# Shaping an antibody Fv against a Burkholderia nuclease

The target was the putative pre-16S rRNA nuclease of Burkholderia mallei.

Target sequence: MSAALSRDATLLAFDYGEKRIGVAVGNLLTRTARALVIVRNLNREHRFKAVGELIAEWKPDALVVGLPLHPDGAPHEMTQRAMRFGNQLNGRFNLPVSWVDERYSSVEARAGLRARGDAADRVDAEAARVILQQYLDGLPDHHEFN

Starting Fv, numbered sequentially along each chain (H: heavy, L: light; target residues take no prefix): VH: QVQLQESGPGLVKPSETLSLTCTVSGFSVSDHGWHWVRQAPGKGLEWLGVIFARERAFYNTPFTSRLTISVDTSKNQFSLKLSSVTAADTAVYYCARIENAIVDHWGQGTLVTVSS VL: EIVLTQSPDFQSVTPKEKVTITCRASQSVLMILHWYQQKPDQSPKLLIKHASDLVSGIPSRFSGSGSGTDFTLTINSLEAEDAATYYCQQTVQMPYTFGQGTKLEIK

Computed backbone of the complex, before any changes:
């Protein structure tokens, strides 16, 4: 349920990786996401400067972070790093962070890239789009109350 | 040392507006998200809403038409207004701080009774 | 919205015994689930964050486990001061929600 958000709320979503962070944008009015950009994950200062510029440009109302898990749902090393990244987004920018299970999003992202023939150089931004689209589709309270 | 203190009238008449203020010390009110949570007598905790950066407030669904959360940075305070109250709104009201999406500091709570 | 259902609602417990409280979510909350203790006439107090991370200053007899939809709070050797109501909370997405609570009383 996202009844607390305005109909035209803007969202940014992130696929956190060791070398690159995929970024997507979407809103509640269209309930669609699109791939936006990648951010190189060179060091703490560089990644948060780049993310800060995206936040300043798009002025999102909320953030979404994918959480990578083992197939059985158990956390592992990348899970903790993604959680730390999302917690830092909240602390640095004072914006709410929601979390999405990446287990199904990664499968969809790979299938989408094969279907379109896109080069691997768009994989990370497309993964962020799938994460955000999964979040938007999973807002059943909005659809279920019609 | 972070301290949160609720203040406001303990008795509110039906159909009127419940108004509470939380005074924050130890941190700037603009640097964190701030919750309101309530607890009816003998009942569980109910999340009311939160306010974040750029005074963006998010409300639980039953309260979207009646609840306003706001910030006064000059007084280092945040506030709750709940309109058109009924006896069902009688509760202890807590203000609370969010850090890393988790409530880590709670006020002591203030009982508000809605009665004629 | 995500509903959290705790079990049991109430339990009368004997000191020094092991106590287990469960929290079940209506959909996955990953591991973004937290546990609070509320003693009579007091504000809630955070015990465990992110399913299993014990908060500094909380006695080690408290532990948490679980992920996805099923979570457990364990008190390994109950002490009299642990008589309280316990709540789980998810913050994986808004609206944030609490379980209905589990009240522990000493026999």
């Amino acid at each position: 349920m996202s009844a607390a958000l305005s109909r035209d709320a803007t969202l940014l979503a992130f696929d956190y990786g060791e070398k690159r962070i995929g970024v997507a944008v979407g809103n509640l009015l269209t309930r669609t996401a699109r791939a936006l950009v990648i951010v190189r994950n060179l060091n703490r200062e560089h990644r948060f400067k780049a993310v800060g510029e995206l936040i300043a440009e798009w002025k999102p109302d909320a953030l979404v972070v994918g959480l990578p898990l083992h197939p059985d749902g158990a956390p592992h090393e990348m899970t903790q790093r993604a959680m730390r990244f999302g917690n830092q987004l909240n602390g640095r920018f004072n914006l709410p962070v929601s979390w999405v299970d990446e287990r199904y999003s990664s499968v969809e992202a790979r299938a989408g890239l094969r279907a379109r023939g896109d080069a691997a150089d768009r994989v990370d931004a497309e993964a962020a789009r799938v994460i955000l689209q999964q979040y938007l589709d999973g807002l059943p309270d909005h659809h279920e109350f019609n | 040392q972070v301290q949160l203190q609720e203040s406001g009238p303990g008795l509110v008449k039906p159909s009127e507006t419940l108004s509470l203020t939380c005074t924050v010390s130890g941190f700037s009110v603009s640097d964190h998200g701030w919750h309101w949570v309530r607890q009816a007598p003998g009942k569980g905790l109910e999340w009311l809403g939160v306010i974040f950066a750029r005074e963006r407030a998010f409300y639980n669904t039953p309260f979207t038409s009646r609840l306003t959360i706001s910030v006064d940075t000059s007084k280092n305070q945040f506030s709750l207004k709940l309109s058109s109250v009924t006896a069902a709104d009688t509760a202890v009201y807590y203000c609370a701080r969010i850090e890393n999406a988790i409530v880590d500091h709670w006020g002591q709570g203030t009982l508000v009774t809605v009665s004629s | 919205e995500i509903v959290l259902t705790q079990s049991p609602d109430f339990q009368s417990v004997t000191p020094k015994e092991k106590v287990t409280i469960t929290c079940r979510a209506s959909q996955s909350v990953l591991m973004i689930l937290h546990w609070y203790q509320q003693k009579p006439d007091q504000s809630p107090k955070l015990l465990i964050k992110h399913a299993s991370d014990l908060v500094s200053g909380i006695p080690s007899r408290f532990s948490g486990s679980g992920s996805g939809t099923d979570f457990t709070l364990t008190i390994n050797s109950l002490e009299a001061e642990d008589a309280a109501t316990y709540y789980c909370q998810q913050t994986v997405q808004m609206p944030y929600t609490f379980g209905q609570g589990t009240k522990l009383e000493i026999k």

All structures and binding outcomes here were computed, not measured.

## The N94 loop and the helix before it

H:A53E did essentially nothing to predicted binding, and the starting design remained the incumbent. In CDR-H2, the alanine had rested against the target's N94, their backbones joined by a hydrogen bond. Glutamate only grazed N94, and H:H32 also lost its bond there, but H:F52 formed one, while H:R56 took over from H:R54 in bonding to the P60 backbone. The neighbours apparently made up the difference.

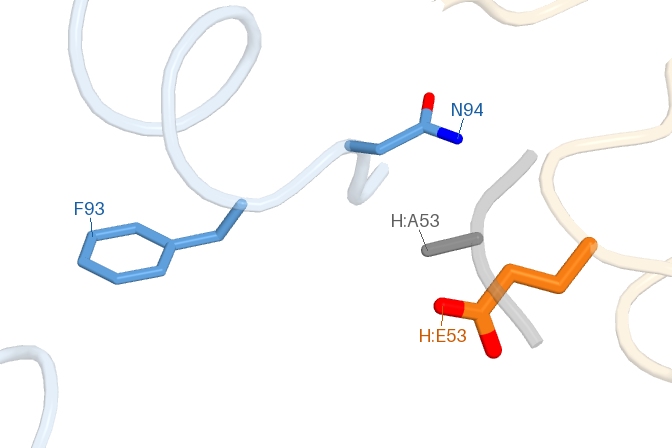
H:A53E near F93 and N94, with the old side chain in gray, the new one in orange and target residues in blue. Each close-up shows one of several predicted models, with close polar atoms joined by dashes; the text follows the consensus of the predictions, so the two can differ.

Set against the incumbent, H:G33R + L:V92W was computed to bind far worse. The CDR-H1 glycine had made a backbone hydrogen bond to N94, and the CDR-L3 valine had lain against W99, pairing with its backbone. The variant could not be placed reliably on the target. Bulky side chains may not fit where the chains approach so closely, though neither change was tested alone.

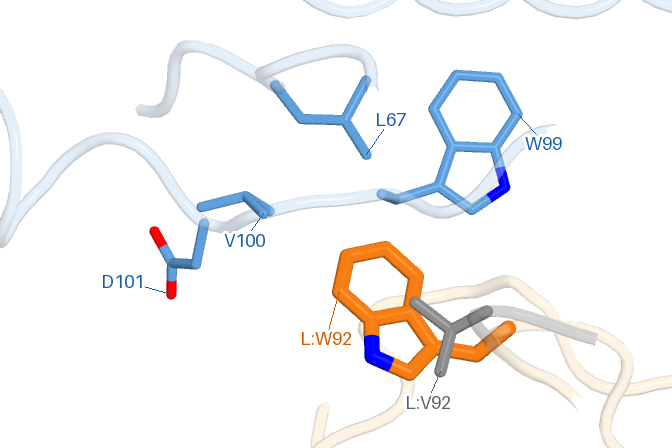
L:V92W with target residues L67, W99, V100 and D101.

H:N100E won on predicted affinity and became the incumbent. Like the asparagine, this CDR-H3 glutamate leaned on N87 and made a backbone hydrogen bond to N90, both in a target helix. The differences lay elsewhere: H:A101 settled against N90, and H:R56 against D61, with a hydrogen bond to the P60 backbone. The Fv may have seated better overall, but the glutamate's own contacts did not explain the gain.

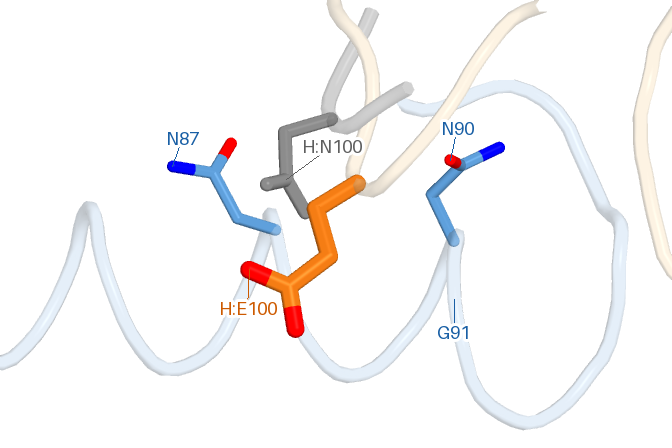
H:N100E beside target residues N87, N90 and G91.

## The hydrophobic patches under CDR-L1 and CDR-H2

L:M31L was predicted to be slightly beneficial and was carried forward. The CDR-L1 methionine had touched P75, T79 and M83; leucine kept P75 and M83 and let go of T79. Across the interface, H:R54 came to rest on K59. Leucine is less flexible than methionine, so it may have covered this nonpolar patch at a smaller cost in ordering.

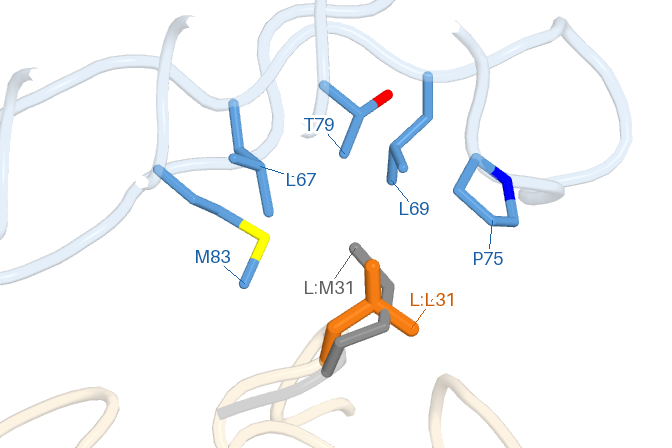
L:M31L among target residues L67, L69, P75, T79 and M83.

H:F58D was modelled as a weaker binder than the incumbent. The CDR-H2 ring had covered the target's L5 and P96, whereas aspartate merely brushed L5 and H143. Some contacts appeared elsewhere, but H:F52 no longer pressed on N94, H:A53 lost its backbone bond there, and the salt bridge from H:R56 to D61 broke. A short, charged side chain is a poor partner for leucine and proline, and the ring probably helped position the whole loop.

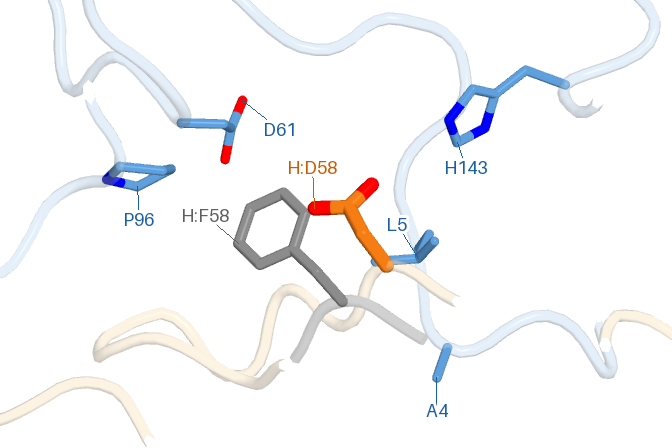
H:F58D with target residues A4, L5, D61, P96 and H143.

In L:L30I + L:T91N, predicted recognition of the target was better, and both changes entered the incumbent. The CDR-L1 isoleucine retained the leucine's contacts with the strand residues L67, W99, V100 and D101 and also reached L69, while nearby L:I32 picked up L67. In CDR-L3, asparagine skimmed V97 and W99 just as threonine had. A snugger fit of the β-branched isoleucine was a plausible explanation, but the two contributions were not separated.

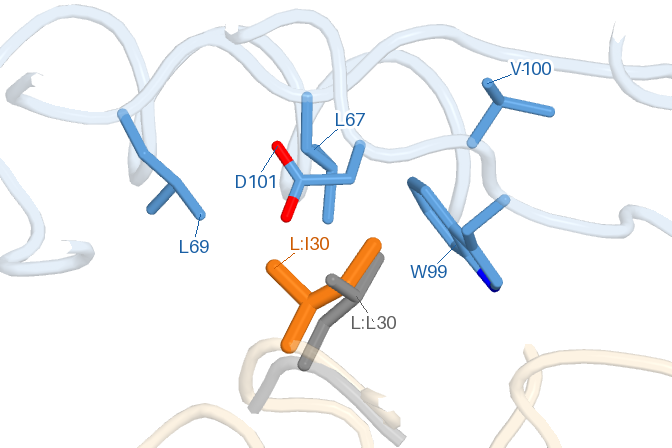
L:L30I with target residues L67, L69, W99, V100 and D101.

## The target's N-terminus and the D61 loop

H:A57T made little difference to computed binding and was not kept. This CDR-H2 position sat at the fringe, where alanine had glancing contact with S2 and A4, and threonine with A4 alone. H:F58 and H:Y59 engaged A4 and H:R54 bonded to the K59 backbone, but CDR-H3 lost its packing on N87, as did L:I32 on M83. Gains along the loops seemed to offset losses along the helix.

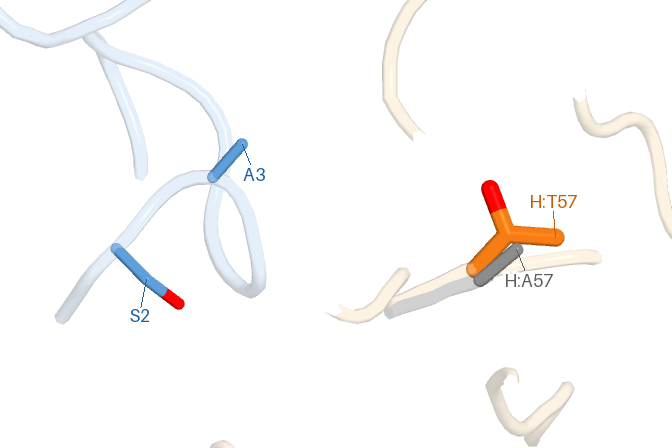
H:A57T near target residues S2 and A3.

When H:H32N + H:R56F was compared with the incumbent, its predicted binding was far inferior. The CDR-H1 asparagine preserved the histidine's backbone hydrogen bond to N94. The arginine had formed a salt bridge with D61, bonded to the P60 backbone and lain along D61 and L95; phenylalanine offered only packing against D61. H:R54 picked up a bridge to D61, yet contacts with N87 and M83 fell away. An uncharged ring facing a carboxylate was a likely liability, although a cost from H:H32N could not be excluded.

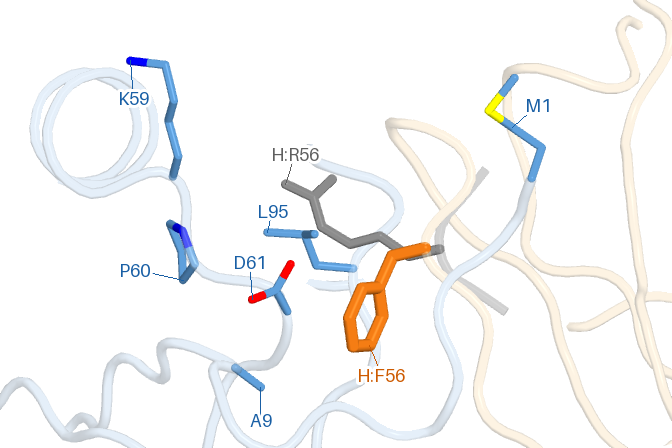
H:R56F with target residues M1, A9, K59, P60, D61 and L95.

H:D31N + H:R56V + L:I30V lost to the incumbent on predicted affinity. The CDR-H1 residue scarcely reached N94 as either acid or amide. H:V56 gave up the arginine's hold on P60, D61 and L95 for a contact with A3, and H:R54 again bridged to D61. The smaller L:V30 kept L67, L69 and D101 but fell short of W99 and V100. Either valine could have contributed, and the result again suggested that H:R54 was an incomplete substitute for H:R56.

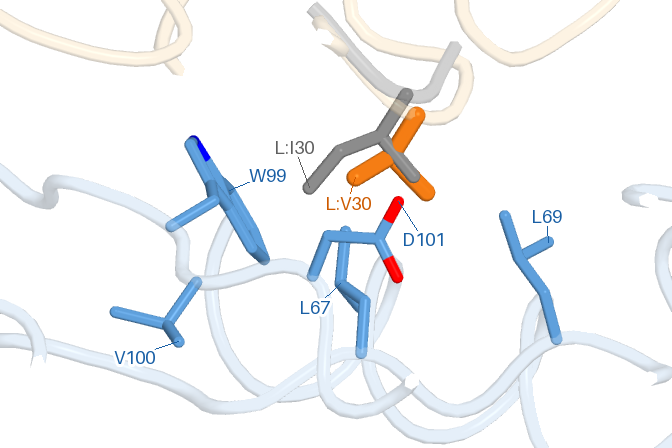
L:I30V with target residues L67, L69, W99, V100 and D101.

## CDR-H3 on the helix and the rim at CDR-L3

H:A101G was predicted to be severely detrimental. The CDR-H3 alanine had nestled against N87 and N90, with a backbone hydrogen bond to N90, and glycine hardly met either. Despite new contacts near the target's termini, H:S30, H:G33 and H:A53 all lost their backbone bonds to N94. Removing the methyl group probably both cost packing and loosened the loop, unseating the neighbouring CDRs.

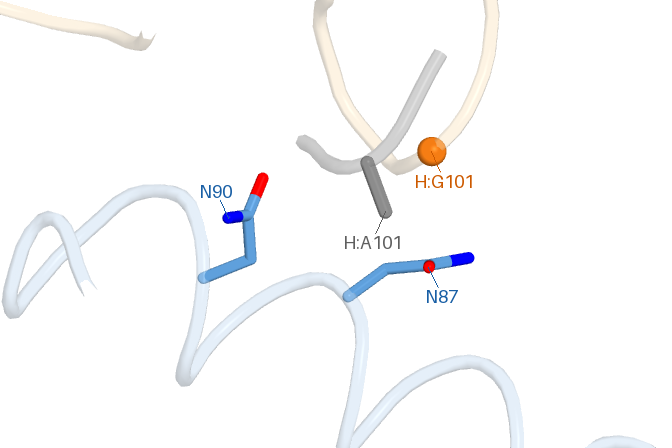
H:A101G beside target residues N87 and N90.

H:A57T + H:A101G + L:Q93R came out as a much weaker predicted binder than the incumbent. In CDR-L3, the glutamine had only skirted S98, whereas arginine lay against Y135 and hydrogen bonded to the backbones of Y135 and G138. However, H:T57 made no lasting contact, H:G101 only grazed N90, and the same bonds to N94 disappeared. Since the glycine alone had caused a large loss, it was the probable cause here too.

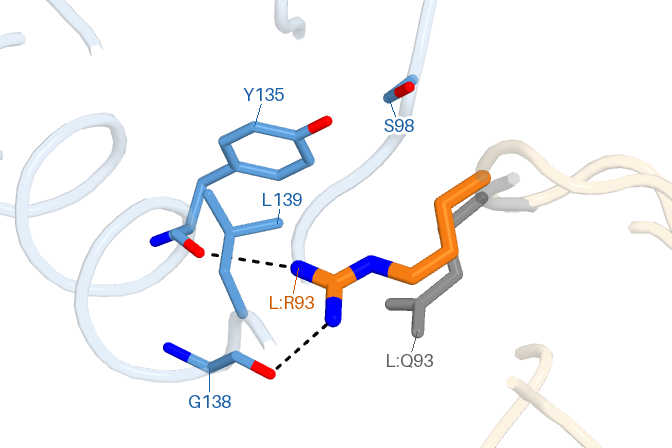
L:Q93R with target residues S98, Y135, G138 and L139.

With L:Q93R alone, modelled recognition was about the same, and the incumbent stood. This time the arginine just brushed S98, as glutamine had, and Y135, without those hydrogen bonds. Elsewhere, heavy-chain gains at K59, F145 and H143 accompanied light-chain losses at G73 and P96. The position looked like a tolerant one on the rim.

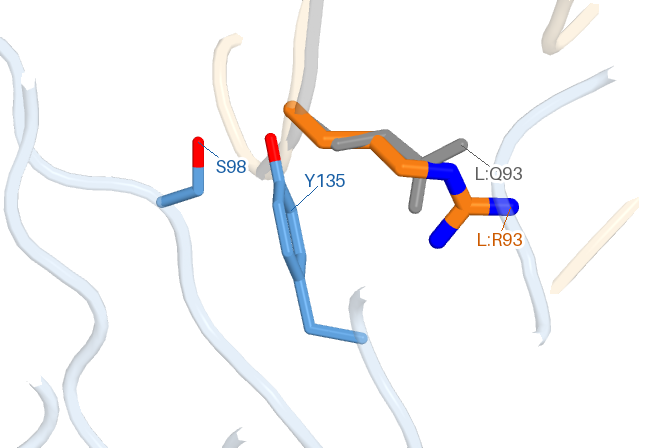
L:Q93R near target residues S98 and Y135.

H:R54D + H:E100S sharply reduced predicted binding relative to the incumbent. The CDR-H2 arginine had rested on K59, and the CDR-H3 glutamate had engaged N87 and N90. No dependable binding arrangement emerged, so there were no new contacts to inspect. Aspartate might have been repelled by D61, and serine might have been too short to lean on N87, but both ideas remained conjecture.

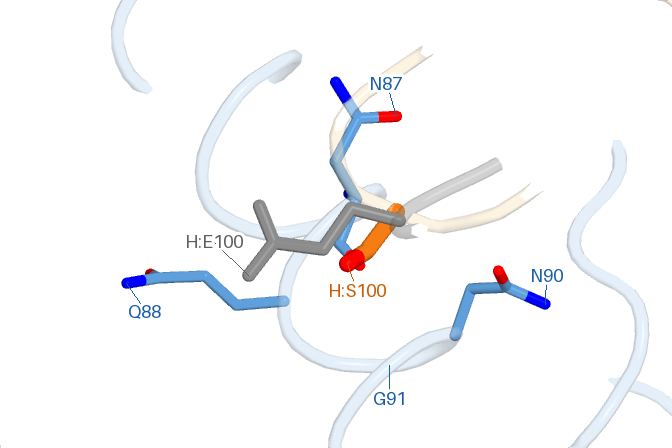
H:E100S with target residues N87, Q88, N90 and G91.

Set against the incumbent, H:A57T + H:I98M + L:Q93R was slightly superior in computed binding, and all three changes were kept. In CDR-H3, methionine packed against N90, which isoleucine had hardly reached. The other two stayed peripheral, H:T57 skimming A4 and L5, and L:R93 skimming S98, Y135 and G138. Each of those had been neutral alone, so the methionine's longer reach was a reasonable explanation, though it was never tested by itself and a joint effect remained possible.

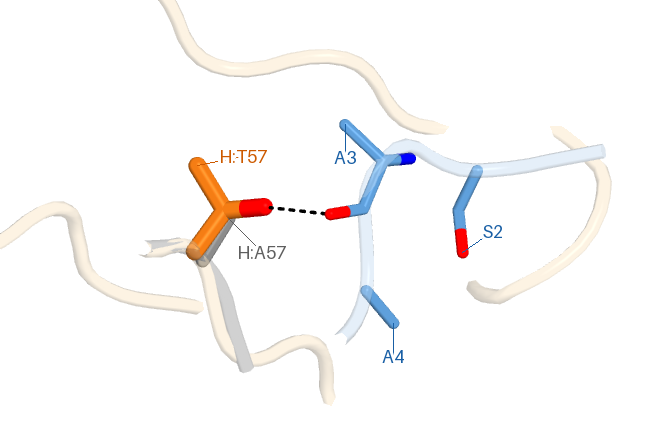
H:A57T near target residues S2, A3 and A4.

## The interface as a whole

That variant was the best overall and was predicted to bind far better than the start. It carried H:A57T + H:I98M + H:N100E + L:L30I + L:M31L + L:T91N + L:Q93R.

Final Fv: VH: QVQLQESGPGLVKPSETLSLTCTVSGFSVSDHGWHWVRQAPGKGLEWLGVIFARERTFYNTPFTSRLTISVDTSKNQFSLKLSSVTAADTAVYYCARMEEAIVDHWGQGTLVTVSS VL: EIVLTQSPDFQSVTPKEKVTITCRASQSVILILHWYQQKPDQSPKLLIKHASDLVSGIPSRFSGSGSGTDFTLTINSLEAEDAATYYCQQNVRMPYTFGQGTKLEIK

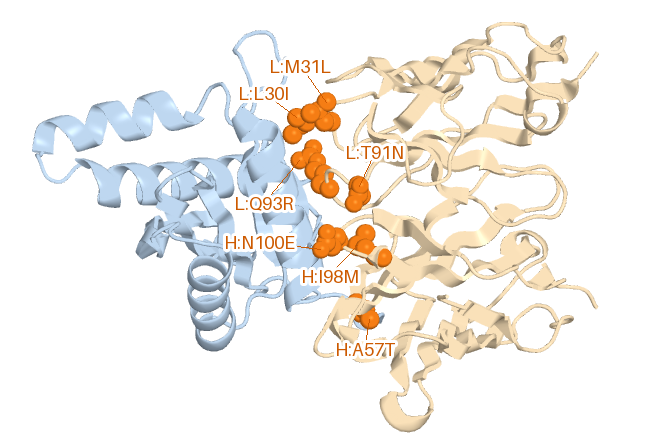
The final complex, with the target in pale blue, the Fv in pale orange and side chains that differ from the start as orange spheres.

The predictions favored a heavy chain that held N94 through backbone hydrogen bonds from H:S30, H:H32, H:G33 and H:A53, with support on both sides. On one side, the target suited aromatic rings at H:F52 and H:F58 around P96, and a positive hydrogen-bond donor, H:R56, facing P60 and D61. On the other, the helix at N87 and N90 preferred alanine to glycine at H:101 and glutamate to asparagine at H:100, and perhaps methionine at H:98.

In the light chain, they favored branched aliphatic side chains: L:I30 and L:I32 over L67 and W99, L:L31 over P75 and M83, and L:V92 against W99 with their backbones paired. H:53, H:57 and L:93 tolerated the single changes tried. The clearest things to avoid were glycine at H:101 and aspartate at H:58. On the weaker evidence of combined changes, the predictions also disfavored hydrophobic replacements for H:R56, bulk at H:33 and L:92, a smaller side chain at L:30, and an acid at H:54 together with serine at H:100.